# Editing a minibinder against an NlpC/P60 domain

The starting design is an 88-residue minibinder with an N-terminal loop and three helices. Its target is an NlpC/P60 domain-containing protein from Candidatus Gottesmanbacteria.

Target: MVTIQQFIESYLKMKVLGYEFNCPYWSNKIKNKNEILRGFLDGKGDSESIRLKLEKLFSVEPNKAAILSDPEKFRKFAKRHNIGIDCSGLVYRILDNFANLSEIFPGGINKTNVKKLTAEEFCRRKKSAGEAQSGDLIRFNGGRHVALIVDTSKEFITYIHSSSRLTGVQGVHLGKINILDQDKDLDSQNWSEKTRTGESFGRKFFKPDRGDGVFRLKILS

Starting binder: DELTIDASFFDNDQLKRFAPFFDIYNEFYRVFRRALRRARRGGASARDTRRTARELLKEFKERTSGRSSEDREISFDILAQIVSEALE

Modelled complex:
Amino acid sequence: MVTIQQFIESYLKMKVLGYEFNCPYWSNKIKNKNEILRGFLDGKGDSESIRLKLEKLFSVEPNKAAILSDPEKFRKFAKRHNIGIDCSGLVYRILDNFANLSEIFPGGINKTNVKKLTAEEFCRRKKSAGEAQSGDLIRFNGGRHVALIVDTSKEFITYIHSSSRLTGVQGVHLGKINILDQDKDLDSQNWSEKTRTGESFGRKFFKPDRGDGVFRLKILS
Amino acid sequence: DELTIDASFFDNDQLKRFAPFFDIYNEFYRVFRRALRRARRGGASARDTRRTARELLKEFKERTSGRSSEDREISFDILAQIVSEALE
Repeated sequence: MVTIQQFIESYLKMKVLGYEFNCPYWSNKIKNKNEILRGFLDGKGDSESIRLKLEKLFSVEPNKAAILSDPEKFRKFAKRHNIGIDCSGLVYRILDNFANLSEIFPGGINKTNVKKLTAEEFCRRKKSAGEAQSGDLIRFNGGRHVALIVDTSKEFITYIHSSSRLTGVQGVHLGKINILDQDKDLDSQNWSEKTRTGESFGRKFFKPDRGDGVFRLKILS
Repeated sequence: DELTIDASFFDNDQLKRFAPFFDIYNEFYRVFRRALRRARRGGASARDTRRTARELLKEFKERTSGRSSEDREISFDILAQIVSEALE
């Protein structure tokens, strides 16, 4: 049995040959009109599989010491080898550890996307920061990005996500929302996380008028 | 400067169904990318950008017209991502 904190630590503080990194971001890409570029486990892998794949690659890497001592070189190495986890993959993996998501989402993790995870068929939308609780999803960017709430108090919401170009920090990491008004949605709160250009992440990407929100799986209600 | 289409908001089978539109997705990307670069240099907003985007959208609607309602929605979600990325 693994606690939620132990589970997310395996992604937040992944041990690769004694060095510690947050799990990199990866999503499959359209390579050309006939081909999808697929990463390791389609960017949907569990933390142990990703860790072991990286260790195997480093076992034959002549520059491993230089790469493992520099987080930016590590991130580029993982990207070059198409290794990491995408936003819906991370959320699915965490939720599936505590719920049987295969009974909700036909096709499992490989058929998962942000809009399905937050669809009205499977979730109830919450309208205020005060309603948020651990296990809730945050939908961003009109359904193009998702995070999972992992802790709440009267003063803060802590979420986890895997991201790349949307955030200053890349890969799996925590974000925090400072609650200013428990009765208002997350767009009225103070987001600590920044984008790549230093803007408030929440102000740029959390748009309730585009369907973004806090969503709770009905099976967890 | 390569086009990126993220699988996280739709699944890999959906991506495969829409890969044949990569050429027109790339054309949208380049049109908006060019427009943004011109705007950053202080150039006037280009009327030609709007005309070209409208013509591309017409072609895109024609190429997607035989698809299911769900697939058309996804095709426009992908387009929204591409335009958003180009204007980043």

All structures and binding effects here are computed, and none is measured.

The binder's N-terminal loop runs along target Tyr25 and Ser27 to Ile30, placing Ser8 against target Asp86 to Ser88 and Phe9 against target Val114 and Arg144. Helix 1 meets target Ile30, Ile36 and nearby polar residues. Helix 3 and the tail reach target Lys115, Arg144 and Arg196. Each variant is built on the running best, initially this design.

## Lys16Val + Phe22Leu

In helix 1, Lys16 grazes target Ile36, while Phe22 rests on target Ile30, Asn32 and Lys33. If both edits are applied, predicted binding probably goes down. The variant has no reliable placement on the target, so its contacts cannot explain the result.

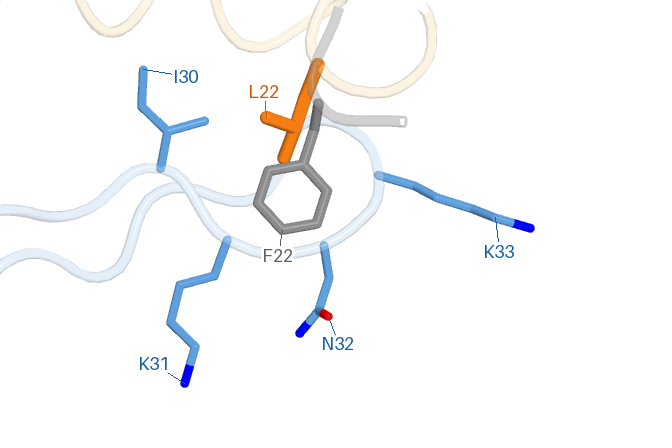
Phe22Leu near target Ile30 to Lys33, with the old side chain gray, the new one orange and target residues blue. Each close-up shows one of several predicted models, with close polar atoms joined by dashes; the text goes by what most predictions agree on, which may be fewer bonds.

## Ile5Ala

Loop residue Ile5 lies against target Ile30. Ile5Ala versus the running best in predicted binding: advantage to the running best. No dependable pose emerges. Alanine probably offers too little surface to maintain this hydrophobic contact.

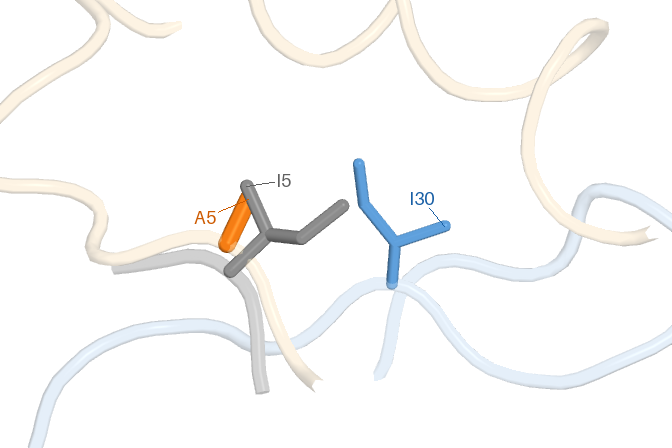
Ile5Ala beside target Ile30.

## Phe22Tyr + Thr64Ile

Phe22 covers target Ile30, Asn32 and Lys33, whereas Thr64 in helix 2 has no lasting target contact. If we introduce these edits, we expect tighter binding. Tyr22 lies on target Ile30, Lys31 and Asn32, and Ile64 stays off the interface. A hydroxyl-bearing ring may suit this partly polar strand, though Ile64 could also contribute. Both edits carry forward.

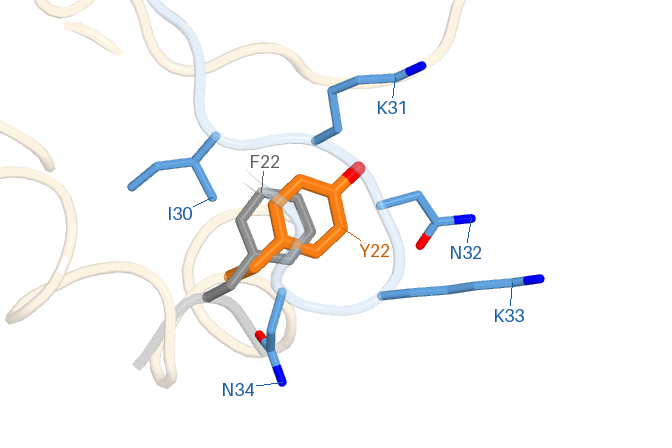
Phe22Tyr beside target Ile30 to Asn34.

## Ile5Met + Asn12Ser

Ile5 meets target Ile30 through both packing and a backbone hydrogen bond. Asn12, in helix 1, hydrogen-bonds to target Asn28 and Asp42. The binder carrying these edits is predicted to underperform the running best. Its placement is uncertain. Flexible methionine may fit less snugly, or serine may be too short, but the effects cannot be separated.

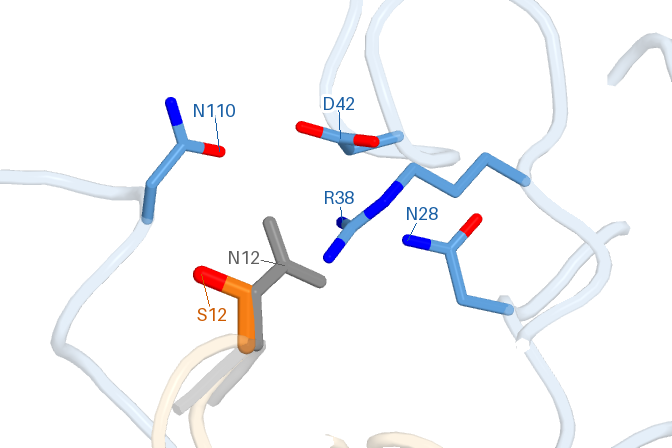
Asn12Ser near target Asn28, Arg38, Asp42 and Asn110.

## Ser8Asp + Tyr22Leu

Loop residue Ser8 sits against target Asp86, its backbone hydrogen-bonding to target Ser88. Tyr22 covers target Ile30 to Asn32. With this pair applied, predicted binding falls sharply, and no convincing pose remains. Aspartate could be repelled by target Asp86, while leucine removes an aromatic face.

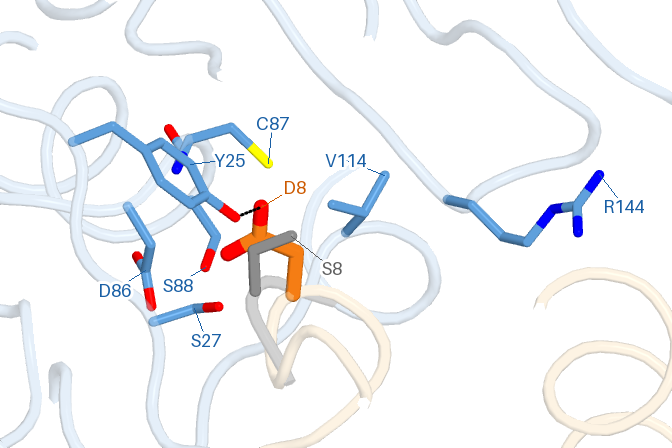
Ser8Asp near target Asp86, Cys87, Ser88 and Val114.

## Glu2Leu + Phe9Asn

Both sites are in the N-terminal loop, where Glu2 has no persistent partner and Phe9 presses on target Val114 and Arg144. Against the running best, the predicted advantage lies with the running best. Leu2 finds no partner either. Asn9 keeps only target Arg144, and binder Ala19 loses target Ile30. Removing the ring's hydrophobic surface is the likelier cause.

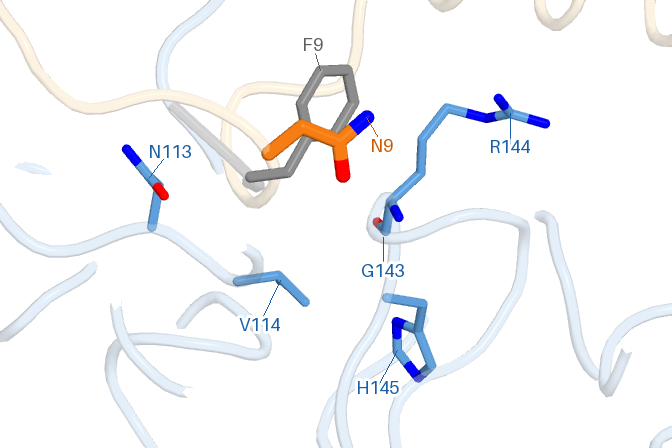
Phe9Asn near target Val114, Gly143 and Arg144.

## Phe10Leu + Asp11Thr

Just before helix 1, Phe10 skims target Lys44, Thr112 and Asn113. Asp11 contacts target Lys111 and forms a salt bridge with target Lys116. Introducing both edits gives tighter predicted binding.

Leu10 only brushes target Asn113, while Thr11 gives up the bridge and nestles along target Lys111, Thr112 and Asn113. Binder Ala7 and Leu15 lose target Asn28, and Phe9 loses target Val114. Threonine's compact fit may outweigh these losses, though Leu10 may share the credit. Both edits are kept.

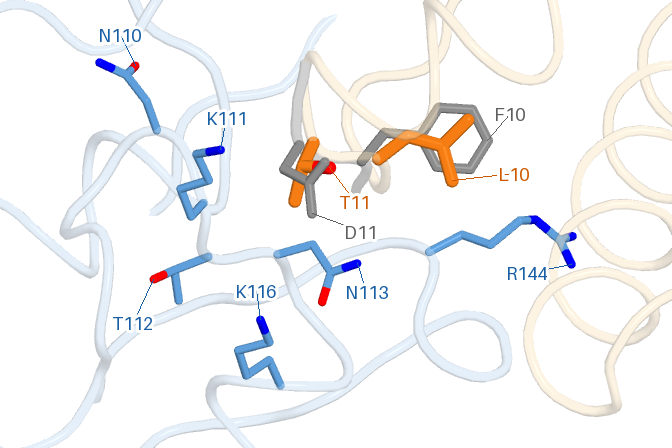
Phe10Leu + Asp11Thr near target Lys111 to Asn113 and Lys116.

## Thr11Ile + Tyr22Leu

Thr11 lines target Lys111 to Asn113, and Tyr22 now spans target Ile30 to Lys33. This variant is predicted to bind less well than the running best. Ile11 keeps the same neighbors, but Leu22 no longer reaches target Lys33, and binder Gln14 loses its hydrogen bond to target Asn113. Reduced coverage at 22 or lost polarity at 11 could be responsible.

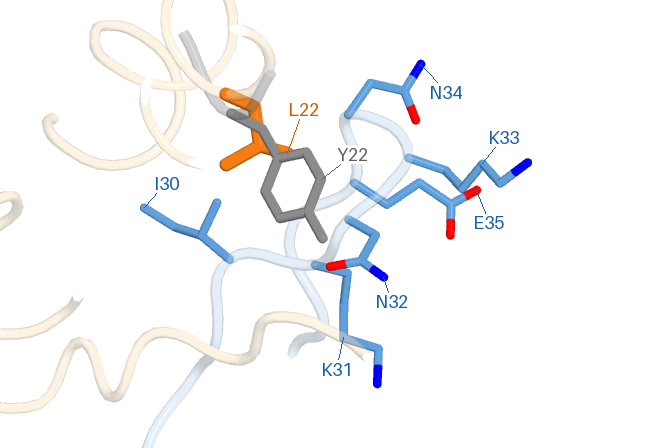
Tyr22Leu beside target Ile30 to Glu35.

## Asp77Trp

Asp77 in helix 3 forms a salt bridge with target Lys115. If it becomes tryptophan, modelled binding goes down. Trp77 leans on target Lys115 and Gly143, and binder Ile5 loses its backbone hydrogen bond to target Ile30. The added packing apparently cannot replace the charge pair, and the bulk may shift the binder.

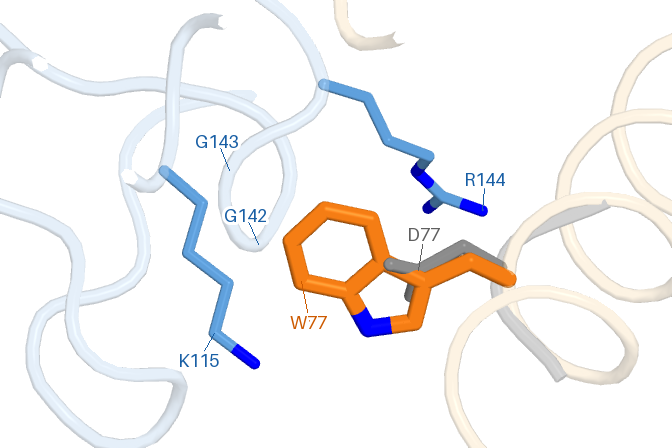
Asp77Trp near target Lys115, Gly143 and Arg144.

## Asp13Glu + Asp77Glu

Asp13 in helix 1 pairs with target Lys111, and Asp77 with target Lys115. The longer acids versus the running best: predicted advantage to the running best. Both salt bridges survive, but binder Glu85 loses its bridge to target Arg165. Charge alone seems insufficient, and side-chain length may matter at either site.

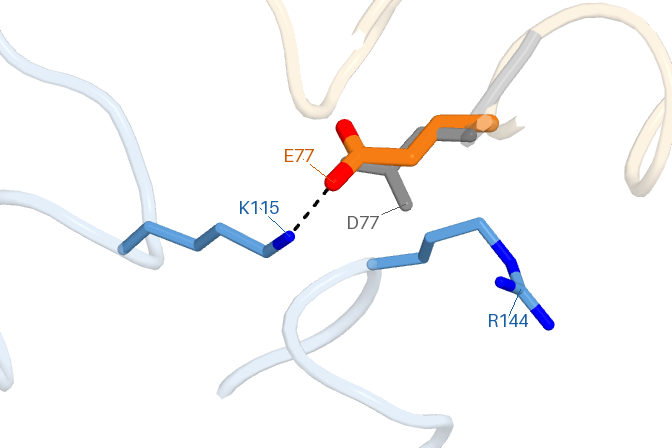
Asp77Glu near target Lys115 and Arg144.

## Asn12Pro + Glu85Leu

Asn12 hydrogen-bonds to target Asn28 and Asp42, and Glu85 in helix 3 forms a salt bridge with target Arg165. If we introduce this pair, we expect roughly steady binding. Pro12 makes only glancing contact with target Arg38 and Asn110, Leu85 still rests on target Arg165, and binder Asp77 gains target Arg144. The lost polar bonds may be dispensable, or the effects may cancel. Neither edit is kept.

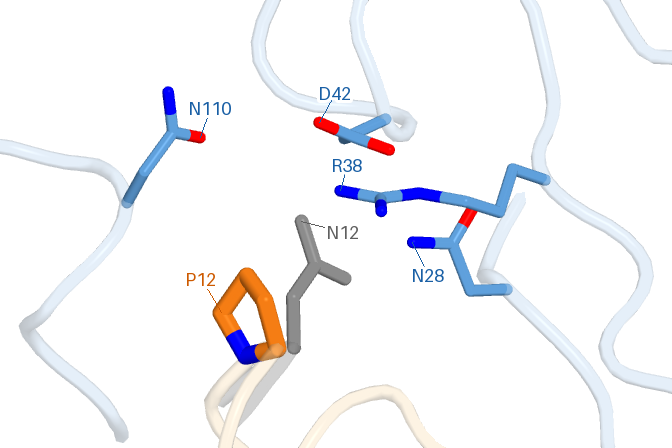
Asn12Pro near target Asn28, Arg38, Asp42 and Asn110.

## Phe18Met + Gln81Ser

Phe18 in helix 1 lightly touches target Ile30, as Gln81 in helix 3 does target Arg144. The binder with both edits is predicted to outperform the running best. The new residues remain marginal contacts, so they do not directly explain the gain. Binder Phe9 regains target Val114 and Leu15 regains target Asn28, while Ala7 and Ala19 lose contacts, suggesting a subtle reseating. Both edits carry forward.

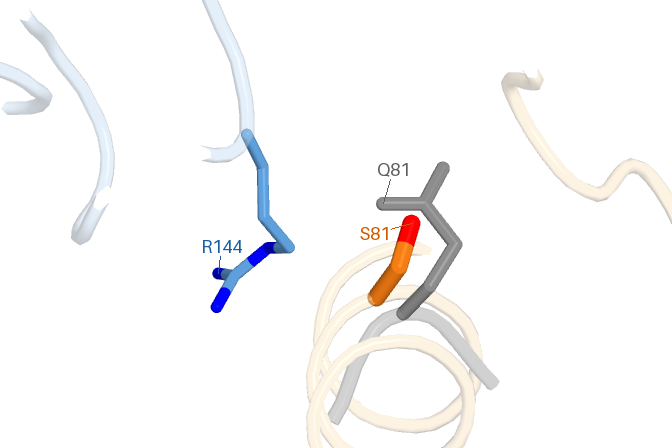
Gln81Ser beside target Arg144.

## Asn12Leu

In the running best, Asn12 hydrogen-bonds to target Asn28. If Asn12Leu is applied, predicted binding goes up. Leu12 settles against target Ile36 and Arg38. A nonpolar side chain long enough to reach the isoleucine and the arginine's hydrocarbon stem seems worth more than the hydrogen bond, a reach that serine and proline lack. The edit is kept.

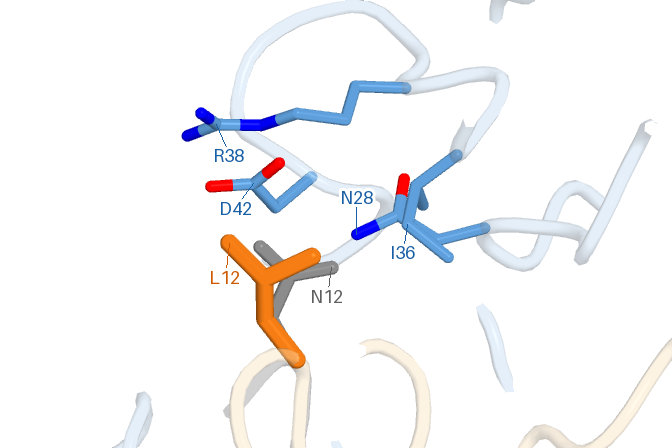
Asn12Leu near target Asn28, Ile36, Arg38 and Asp42.

## Leu10Arg + Glu88Val

Leu10 brushes target Asn113, and C-terminal Glu88 pairs with target Arg196. Comparing predicted binding, the running best has a large advantage. Arg10 brings positive charge near target Lys115, Val88 has no stable partner, and binder Asp23 loses a salt bridge to target Lys33. Added repulsion and lost attraction probably compound each other.

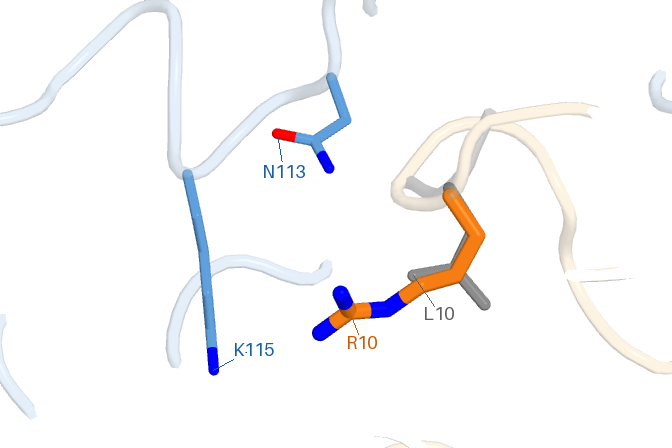
Leu10Arg near target Asn113 and Lys115.

## Phe9Lys + Tyr22Phe

Phe9 packs against target Val114 and Arg144, with a backbone hydrogen bond to Val114. Tyr22 spans target Ile30 to Lys33. If we introduce these edits, we expect much looser binding. Lys9 leaves target Val114, bonds through its backbone to target Asn113, and puts like charge beside target Arg144. Phe22 keeps only target Ile30 and Asn32. Repulsion probably adds to the packing lost at both sites.

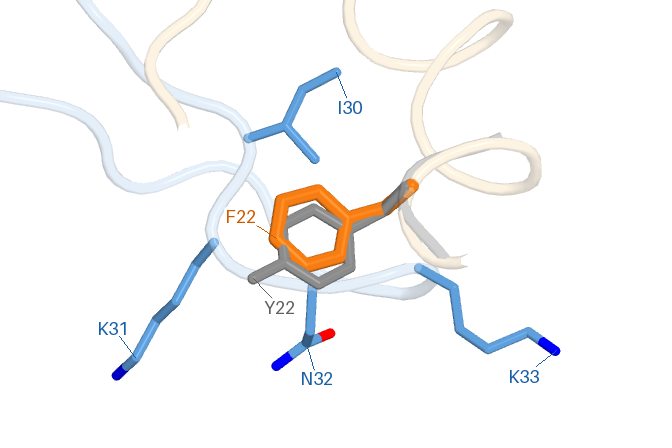
Tyr22Phe beside target Ile30 to Lys33.

## Phe9Leu + Tyr22Glu

Phe9 again starts on target Val114 and Arg144, and Tyr22 on target Ile30 to Lys33. This variant is predicted to fall far short of the running best. Leu9 keeps target Arg144 but trades target Val114 for a backbone bond to target Asn113. Glu22 touches target Ile30 and Asn32 and hydrogen-bonds to the backbone of target Lys33. Binder Ser8 loses its bond to target Ser88. One or both rings probably provide a shape these replacements cannot match.

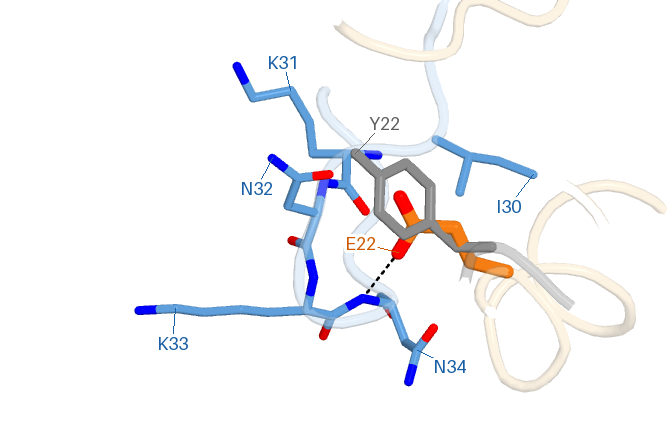
Tyr22Glu beside target Ile30 to Asn34.

## Ala7Leu + Glu85Ser

Loop residue Ala7 skims target Ser27 and Asn28, while Glu85 both packs and pairs with target Arg165. With these edits applied, predicted binding goes down. Leu7 reaches target Ile30, but binder Thr4 and Ile5 lose their packing on target Lys29 and Ile30. Ser85 loses target Arg165. Leucine may displace the loop, and serine lacks the reach that Leu85 retained.

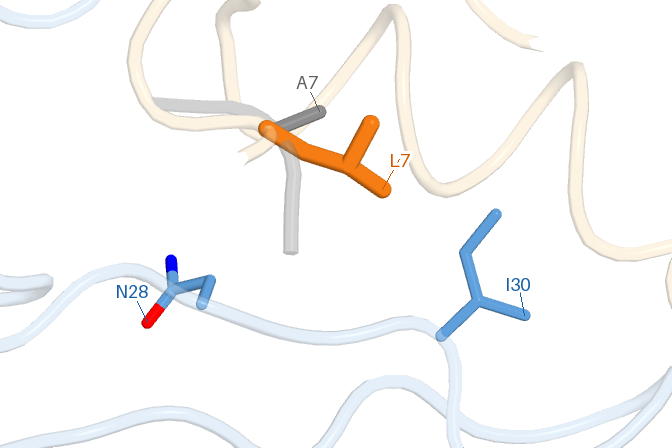
Ala7Leu near target Asn28 and Ile30.

## The final design

The overall best carries Phe10Leu + Asp11Thr + Asn12Leu + Phe18Met + Phe22Tyr + Thr64Ile + Gln81Ser. It is predicted to bind far better than the start, with a confidently modelled interface.

Final binder: DELTIDASFLTLDQLKRMAPFYDIYNEFYRVFRRALRRARRGGASARDTRRTARELLKEFKERISGRSSEDREISFDILASIVSEALE

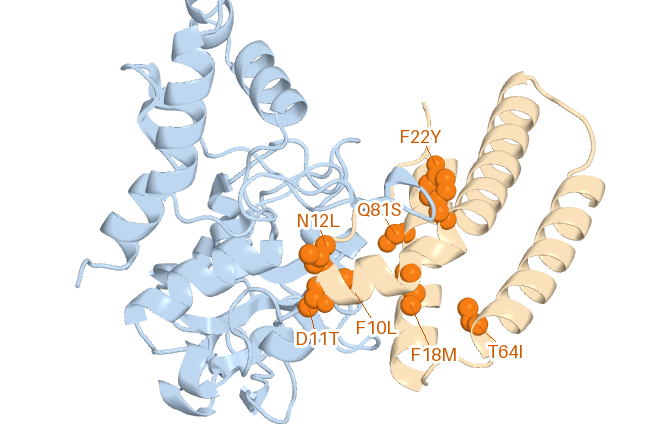
The final complex, with the target pale blue, the binder pale orange and side chains that differ from the start as orange spheres.

## What this target wants

The predictions favor a binder loop held along the target by backbone hydrogen bonds, with hydrophobic Ile5 on target Ile30, small Ser8 beside target Asp86, and aromatic Phe9 on target Val114 and Arg144. Compact Thr11 suits target Lys111 to Asn113, nonpolar Leu12 suits target Ile36 and Arg38, and Tyr22 covers target Ile30 to Lys33. Of these positions, only 5 and 12 are tested by single edits.

The surrounding target surface is rich in positive charge. In the final model, binder Asp6 pairs with target Lys29, Asp13 with Lys111, Asp23 with Lys33, Glu73 and Asp77 with Lys115, Glu85 with Arg165, and Glu88 with Arg196. Binder Ser81 hydrogen-bonds to target Arg144.

The predictions disfavor shrinking binder position 5 or putting tryptophan at 77. With less certainty, because the edits come in pairs, they argue against an acid at 8, positive charge at 9 or 10, bulk at 7, longer acids at 13 and 77, and losing the rings at 9 and 22.